The target was an O-methyltransferase domain-containing protein from Mesangiospermae.

Target sequence: MEVLDVGGNAGAALERIISVWPDVKGVNFDLPHVISRAPFIEGVKHVAGDMFESLPDSKTILLKWVLHNWSDEQCLKLLKNCWRALPEEGGKVIVLEFVIPQDLERTDRAAVDAITLDFIMMALYGGKERTAAEFRDLAMAAGFISVSVVPVGDGIHVLELVK

Starting minibinder: MTDLEALELTLAAMMAAADRVFGDLIAAGIDDPEQQERARSFVRRVDRYVSYLGRNYPAPEFAEVRREFERGRRAYRELYRRLVQ

Computed backbone of the complex, before any changes:
């Protein structure tokens, strides 16, 4: 199984994935200057490029802490590139992001923290945090046919976008 | 961190976000469609979040921070209207 980590920096996420599942092969994708400093990691191939231009073909693409840095327009462009890089059948994008609770319940301090983080991302990066519905809208606009959303603690969710 | 302290941090973050969003709109030119949409989206998010906070933090100890959130909601709505509409 091969995993493409887009914006994977030094490859730490792939290294951890491979430590748990040794049969996984990793492609760490980031900008040339990031890749030039990336350490050797057994089972990982470092690939330089620009995620807004094109991506290497892969059956599974990981976007970990990527989308919240970018506007809806930029996210759509990136997700379309992911869609093109996936095979016609059986391809998926795995997104790890903070997800704003849709209904924002009273007892959930995490809801207040999510609101604060959304404002902070706007202030510092021009980005934002998103609800599950907002992630689904972006995915559908990019051509994905289904989105599953699974909480993994502290407001963090894994989303699976299926081509 | 207490609930009041968390809400005060949220308020500060809201004000910083407003400065960035409206500052970017003015810098790009008020008729820039992308920046107009960002400002509209921000005003809608503030409206939703302030409504949530008002419903979920009704106790008197939060009264002043609720008033500050409401003041921000009104101010950003009016600023958007004056700049875009």
């Amino acid at each position: 199984m091969e995993v493409l980590d887009v914006g994977g920096n030094a490859g730490a996420a792939l290294e951890r994935i491979i430590s748990v599942w040794p049969d996984v092969k990793g492609v760490n994708f980031d900008l040339p200057h990031v890749i030039s400093r990336a350490p050797f990691i057994e089972g990982v191939k470092h690939v330089a490029g620009d995620m807004f231009e094109s991506l290497p073909d892969s059956k599974t693409i990981l976007l970990k802490w990527v989308l919240h840095n970018w506007s809806d327009e930029q996210c759509l462009k990136l997700l379309k590139n992911c869609w093109r890089a996936l095979p016609e059948e059986g391809g998926k994008v795995i997104v790890l992001e903070f997800v704003i609770p849709q209904d924002l319940e009273r007892t959930d301090r995490a809801a207040v923290d999510a609101i604060t983080l959304d404002f902070i991302m706007m202030a510092l990066y021009g980005g934002k945090e998103r609800t599950a519905a907002e992630f689904r809208d972006l995915a559908m606009a990019a051509g994905f046919i289904s989105v599953s959303v699974v909480p993994v603690g502290d407001g963090i969710h894994v989303l699976e976008l299926v081509k | 961190m207490t609930d009041l302290e968390a809400l005060e941090l949220t308020l500060a973050a809201m004000m910083a976000a407003a400065d960035r969003v409206f500052g970017d709109l003015i810098a790009a030119g008020i008729d820039d469609p992308e920046q107009q949409e960002r400002a509209r989206s921000f005003v809608r998010r503030v409206d939703r979040y302030v409504s949530y906070l008002g419903r979920n933090y009704p106790a008197p100890e939060f009264a002043e921070v609720r008033r500050e959130f409401e003041r921000g909601r009104r101010a950003y709505r009016e600023l958007y209207r004056r700049l875009v509409q």

All structures and binding outcomes described here were predicted from computer models of the interface, and none was measured.

The first variant, M14A/F42L, shrank two hydrophobic binder residues. M14 on helix 1 had rested against target F119, and F42 on helix 2 against target F119 and M122. The predicted effect was negative, and the binder could no longer be placed reliably on the target. The smaller side chains probably left F119 poorly covered, though the loss could not be assigned to either mutation.

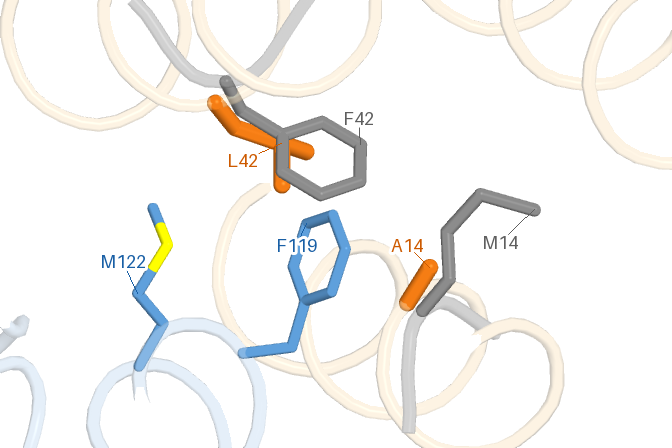
M14A/F42L beside target F119 and M122, with old side chains in gray, new ones in orange and target residues in blue. In every panel, a dashed line is a polar contact in that particular model; the discussion ignores those that don't recur across predictions.

M14I, also made on the starting design, changed only the methionine that touched target F119. This variant was expected to be a weaker binder, and it gave no dependable bound structure. Isoleucine is hydrophobic and similar in size, so the site may need the reach and flexibility of an unbranched chain.

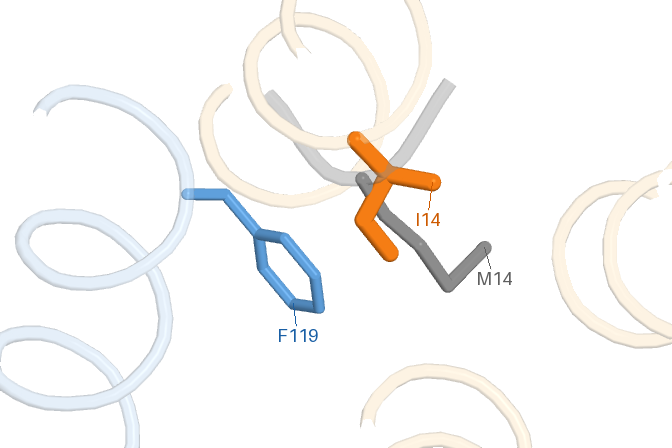
M14I next to target F119.

L7K/Y57I replaced two binder residues that lay against target V112, one on helix 1 and one in the loop after helix 2. The predicted effect was negative, with the binding arrangement left uncertain. A charged lysine may have suited the nonpolar valine poorly, or isoleucine may have failed to fill the space of the ring.

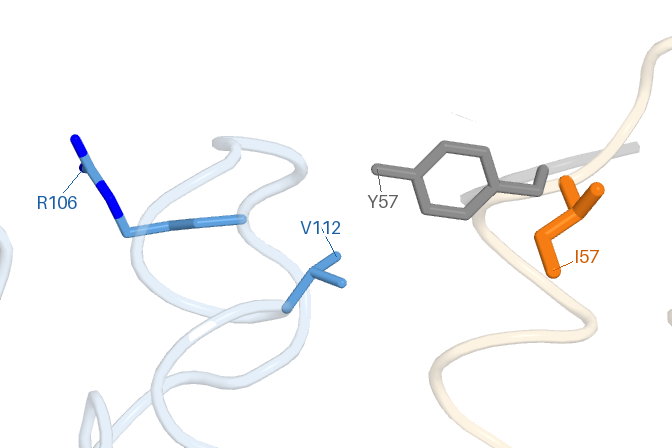
Y57I with target R106 and V112.

M14S/F42P returned to the binder pair that covered target F119 and, through F42, target M122. The result was expected to be a much weaker binder, and no trustworthy complex emerged. Serine offers little nonpolar surface and proline tends to break helices, so the variant plausibly lost both packing and the shape of helix 2.

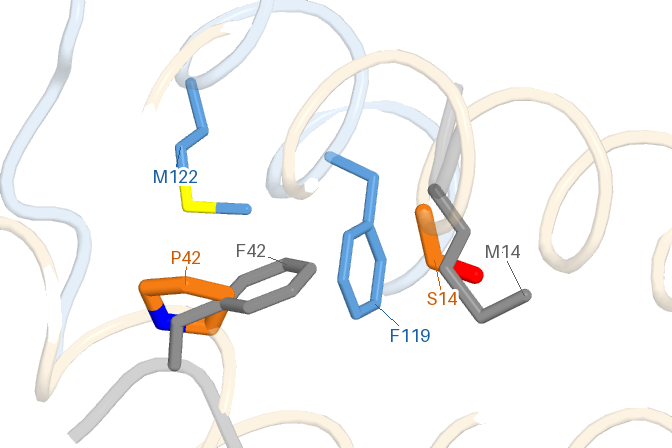
M14S/F42P with target F119 and M122.

Y52F removed the hydroxyl from a helix 2 tyrosine that touched target L104, E105, A111 and I115. The predicted effect was neutral, and the starting design remained the baseline. Phenylalanine kept those neighbors and also reached target R106, suggesting that the hydroxyl contributed little.

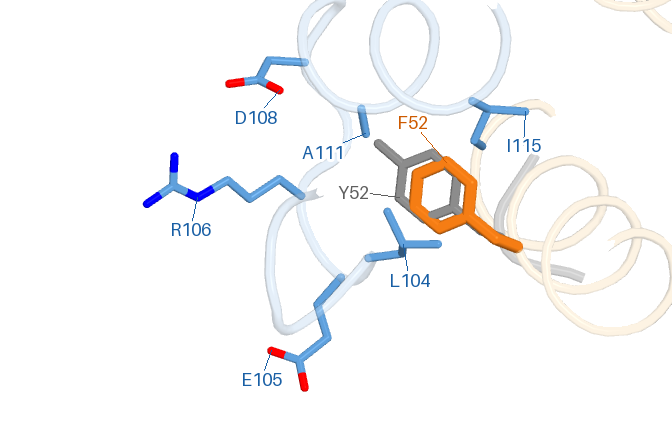
Y52F among target L104, E105, R106, A111 and I115.

L9Y/Y49F altered both interface helices. Binder L9 had touched target T116, while Y49 had nestled among target L104, I115, D118 and F119 and hydrogen-bonded to D118. The variant was expected to be a weaker binder. Y9 still met T116, but F49 touched only target V112 and I115. Binder F42 also lost target M122, and binder Y52 lost I115. The bond to D118 may have held the ring in place, although Y49F was not tested alone.

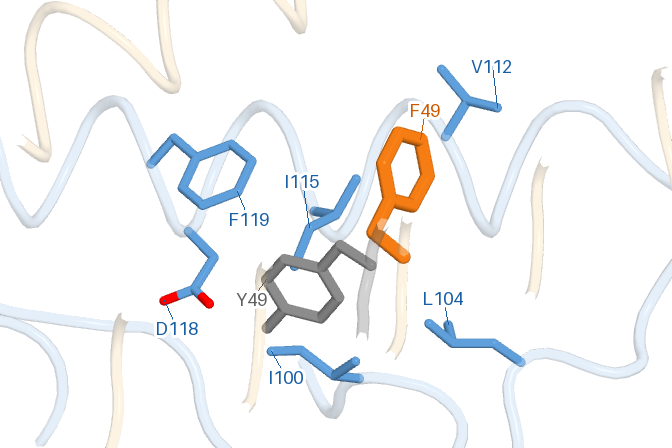
Y49F with target L104, V112, I115, D118 and F119.

P58L changed a binder loop residue that had no lasting contact with the target. Predicted binding was essentially unchanged, and the mutation was not kept. Leucine formed no stable contact either, which was consistent with a position outside the interface.

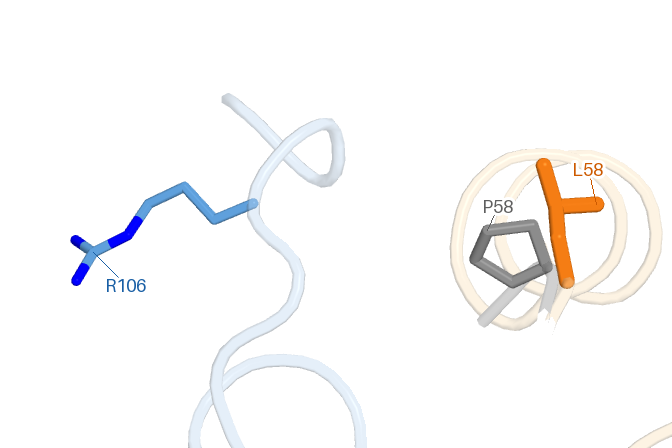
P58L shown with target R106.

R45H/Y49R changed two helix 2 residues that engaged target D118. R45 had formed salt bridges with target D118 and E134 and a hydrogen bond to the backbone of E129, while lying near the positive K128. Y49 had bonded to D118 and leaned on target L104, I115 and F119. The predicted effect was strongly negative, and the binder found no reliable position. Histidine, shorter and mostly uncharged, probably could not sustain the salt bridges, while arginine was likely a poor substitute for the tyrosine ring.

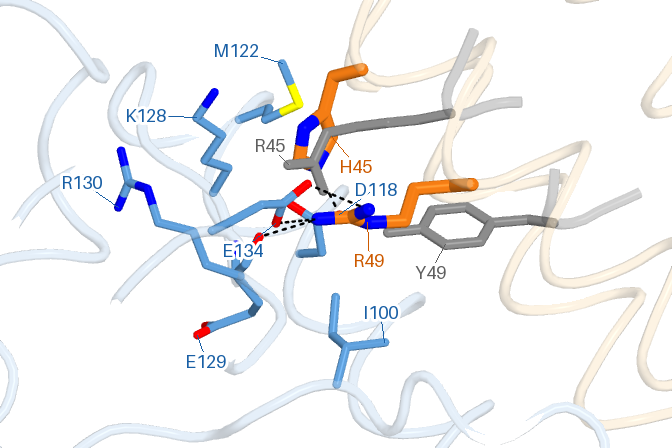
R45H/Y49R with target residues including D118, K128, E129 and E134.

N56R lengthened a helix 2 residue that had only grazed target L104, E105 and R106. This variant was expected to be a stronger binder and became the baseline. The contacts did not explain the gain, since R56 held no persistent partner and binder L7 lost its contact with target V112. Longer-range attraction to the acidic E105 was one possibility.

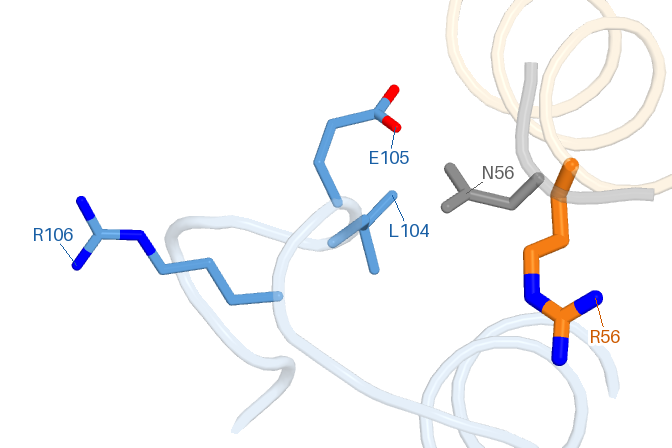
N56R near target L104, E105 and R106.

M1Q/R71I was made on the baseline carrying N56R. The backbone of binder M1 had hydrogen-bonded to target R109, while R71 on helix 3 had no regular target partner. The predicted effect was neutral, so neither mutation was retained. Q1 preserved the backbone bond, which needs no particular side chain, and I71 stayed out of the interface.

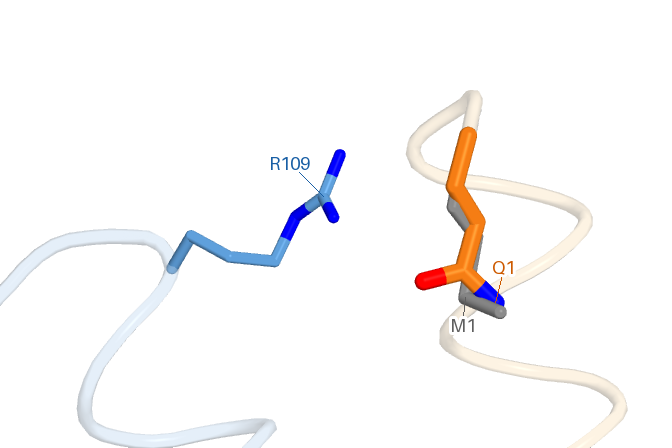
M1Q beside target R109.

A13L enlarged a helix 1 alanine that had just brushed target T116, F119 and I120. The variant was expected to bind about as well as the baseline and was set aside. L13 settled against I120, binder A17 gained target A123, and binder R48 gained target L104, but binder L9 lost T116. These gains and losses may have roughly cancelled.

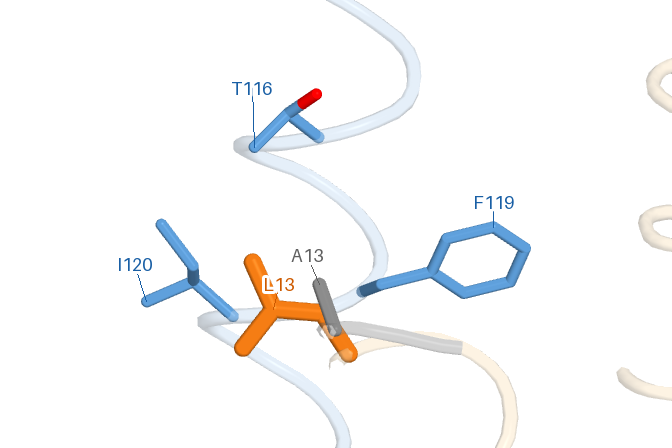
A13L facing target T116, F119 and I120.

T10I/Y52A made one binder position more hydrophobic and another much smaller. In the baseline, T10 on helix 1 had hydrogen-bonded to target T116 and touched F119. Y52 had bonded to the backbone of target L104 and lain across L104, E105, A111 and I115. The predicted effect was positive, and both mutations joined the baseline. I10 contacted target V112, I115, T116 and F119, while A52 kept only L104. Binder R55 and R56 now reached target E105, and R56 bonded to the backbone of target R106. Isoleucine probably suited the largely nonpolar patch, and removing the ring may have let the arginines approach the target loop, but the two contributions were not separated.

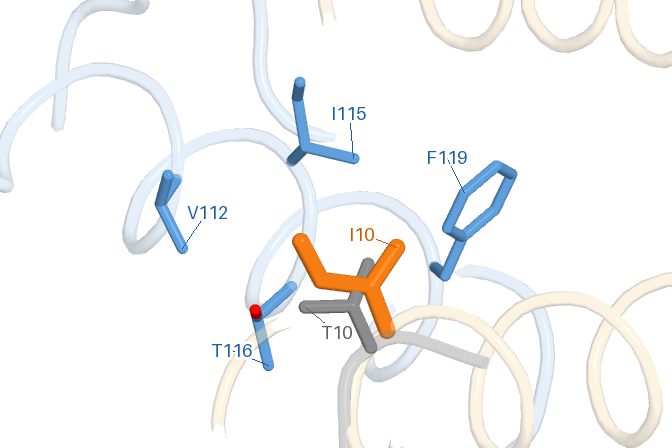
T10I with target V112, I115, T116 and F119.

M15K/A52Y restored the tyrosine where binder A52 had touched only target L104, and put a lysine at a helix 1 position with no sustained target contact. This was expected to be a weaker binder. Y52 regained target E105, A111 and I115, but binder I10 lost target V112, and binder R55 and R56 lost their packing against E105. K15 found no partner. The bulky ring may have obstructed more useful contacts than it supplied, though a cost from M15K could not be excluded.

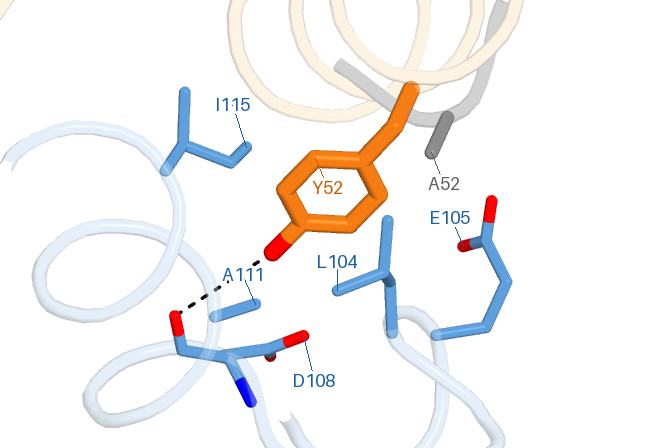
A52Y among target L104, E105, D108, A111 and I115.

M1Q/R48M replaced binder M1, whose backbone had bonded to target R109, and R48 on helix 2, which had rested on target L104. The predicted effect was negative. Q1 still formed a hydrogen bond with R109, whereas M48 had no consistent contact. Because M1Q had been part of a neutral variant earlier, R48M was the likelier cause, perhaps through the lost L104 contact or the lost charge.

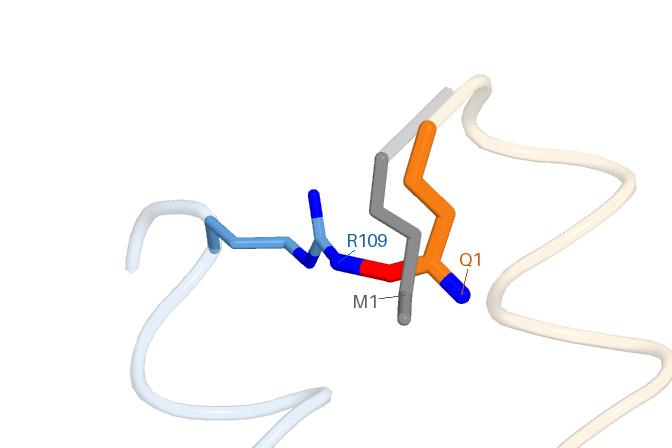
M1Q shown with target R109.

A13L/Y57F revisited the binder alanine at the edge of target T116, F119 and I120, and removed the hydroxyl from the loop tyrosine that touched target V112. The variant was expected to be a stronger binder, and both mutations were carried forward. L13 met both T116 and I120, and F57 stayed on V112. Binder A17 traded F119 for target A123, and binder L9 lost T116. Since A13L alone had been neutral on an earlier baseline, the gain may have come from the less polar ring at 57, from a better fit of leucine beside binder I10, or from both.

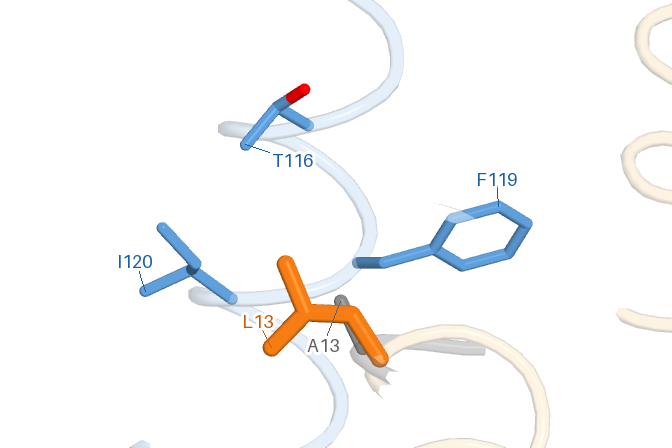
A13L with target T116, F119 and I120.

F42V/S51D changed two helix 2 residues. F42 had covered target F119 and M122, while S51 had made no lasting target contact. The predicted effect was negative. V42 retained only M122, and D51 did not engage the target. Binder A17 regained F119, but binder L13 lost target T116. Valine was probably too short to replace the ring against F119.

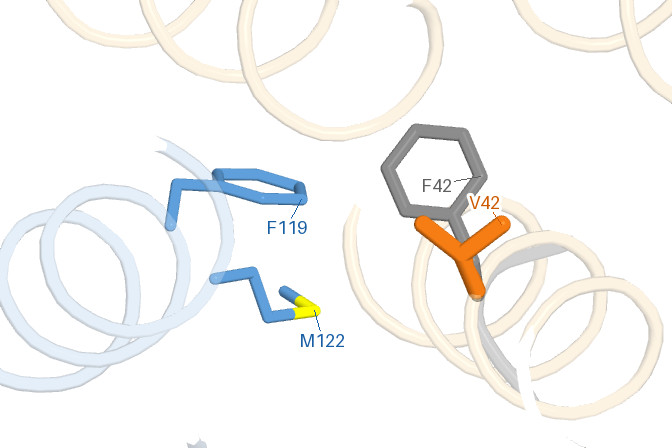
F42V beside target F119 and M122.

F42V was then made alone on the same baseline, again removing the ring that contacted target F119 and M122. It was expected to be a much weaker binder. V42 again touched only M122 and binder A17 regained F119, but now both I10 and L13 of the binder lost target T116. This isolated the importance of F42 and suggested that it also helped seat helix 1. The predicted penalty had been smaller with S51D present, which no direct contact of D51 explained.

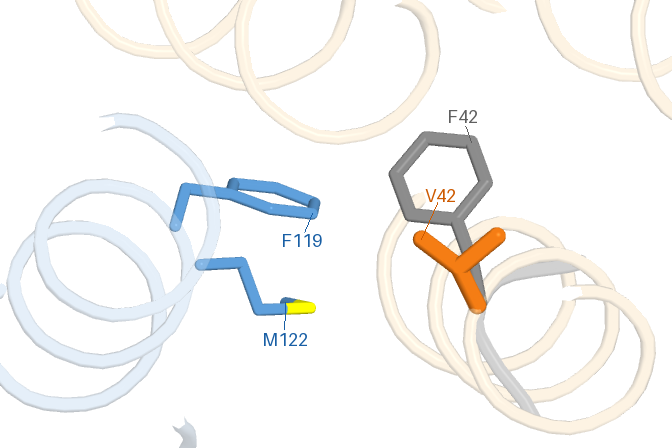
The single mutation F42V with target F119 and M122.

I10M/M14D altered neighboring turns of binder helix 1, where I10 had spanned target V112, I115, T116 and F119, and M14 had leaned on F119. The predicted effect was strongly negative, and no credible bound arrangement was found. Burying a charged aspartate against an aromatic ring was a likely cause, in keeping with the other M14 variants, although I10M may have contributed.

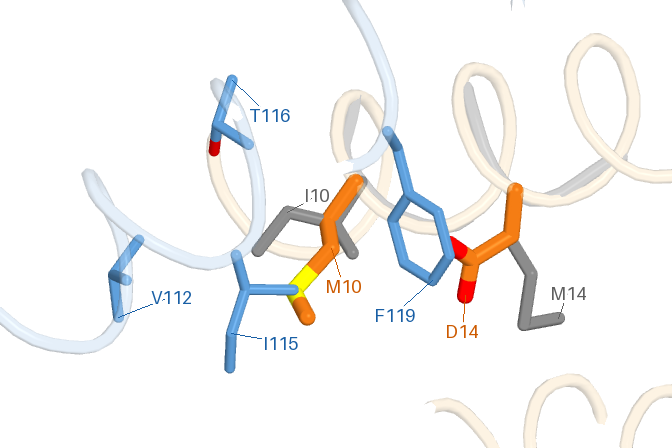
I10M/M14D laid onto the baseline's pose, with target V112, I115, T116 and F119.

The best design overall carried T10I/A13L/Y52A/N56R/Y57F. It was expected to be a much stronger binder than the starting design, and its interface was modeled with confidence.

Final minibinder: MTDLEALELILALMMAAADRVFGDLIAAGIDDPEQQERARSFVRRVDRYVSALGRRFPAPEFAEVRREFERGRRAYRELYRRLVQ

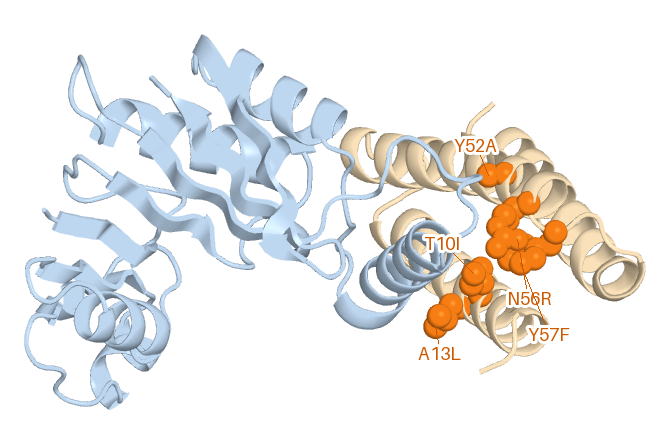
The whole final complex, with the target in pale blue, the binder in pale orange and side chains that differ from the start as orange spheres.

Taken together, the predictions favored a closely fitted hydrophobic face along the target helix from V112 to A123, centered on F119. On the binder, that meant phenylalanine at 42 and methionine at 14, each supported by a single-mutation variant. Isoleucine at 10, leucine at 13 and phenylalanine at 57 extended the face, although their benefit appeared only in paired mutations. Beside this patch, the predictions favored keeping binder R45 for its salt bridges to target D118 and E134, and binder Y49 for both its ring and its hydrogen bond to D118.

At the target loop from L104 to T107, the favored arrangement was a small residue at binder position 52 with arginines at 48, 55 and 56. In the final model, R48 lay against target L104, R55 formed a salt bridge with target E105, and R56 bonded to the backbone of target R106 and T107. Binder D3 paired with target R109, and binder R20 bonded to the backbone of target A123 and L124, but neither was varied. Variants at binder positions 58 and 71 offered no predicted gain.

The predictions argued against shrinking binder F42 or making position 14 branched, small or charged. With less certainty, because the mutations came in pairs, they also disfavored giving up the bonds to target D118, placing lysine at binder position 7 or isoleucine at 57, replacing binder R48, and returning a bulky ring to position 52 once the neighboring arginines had engaged the target loop.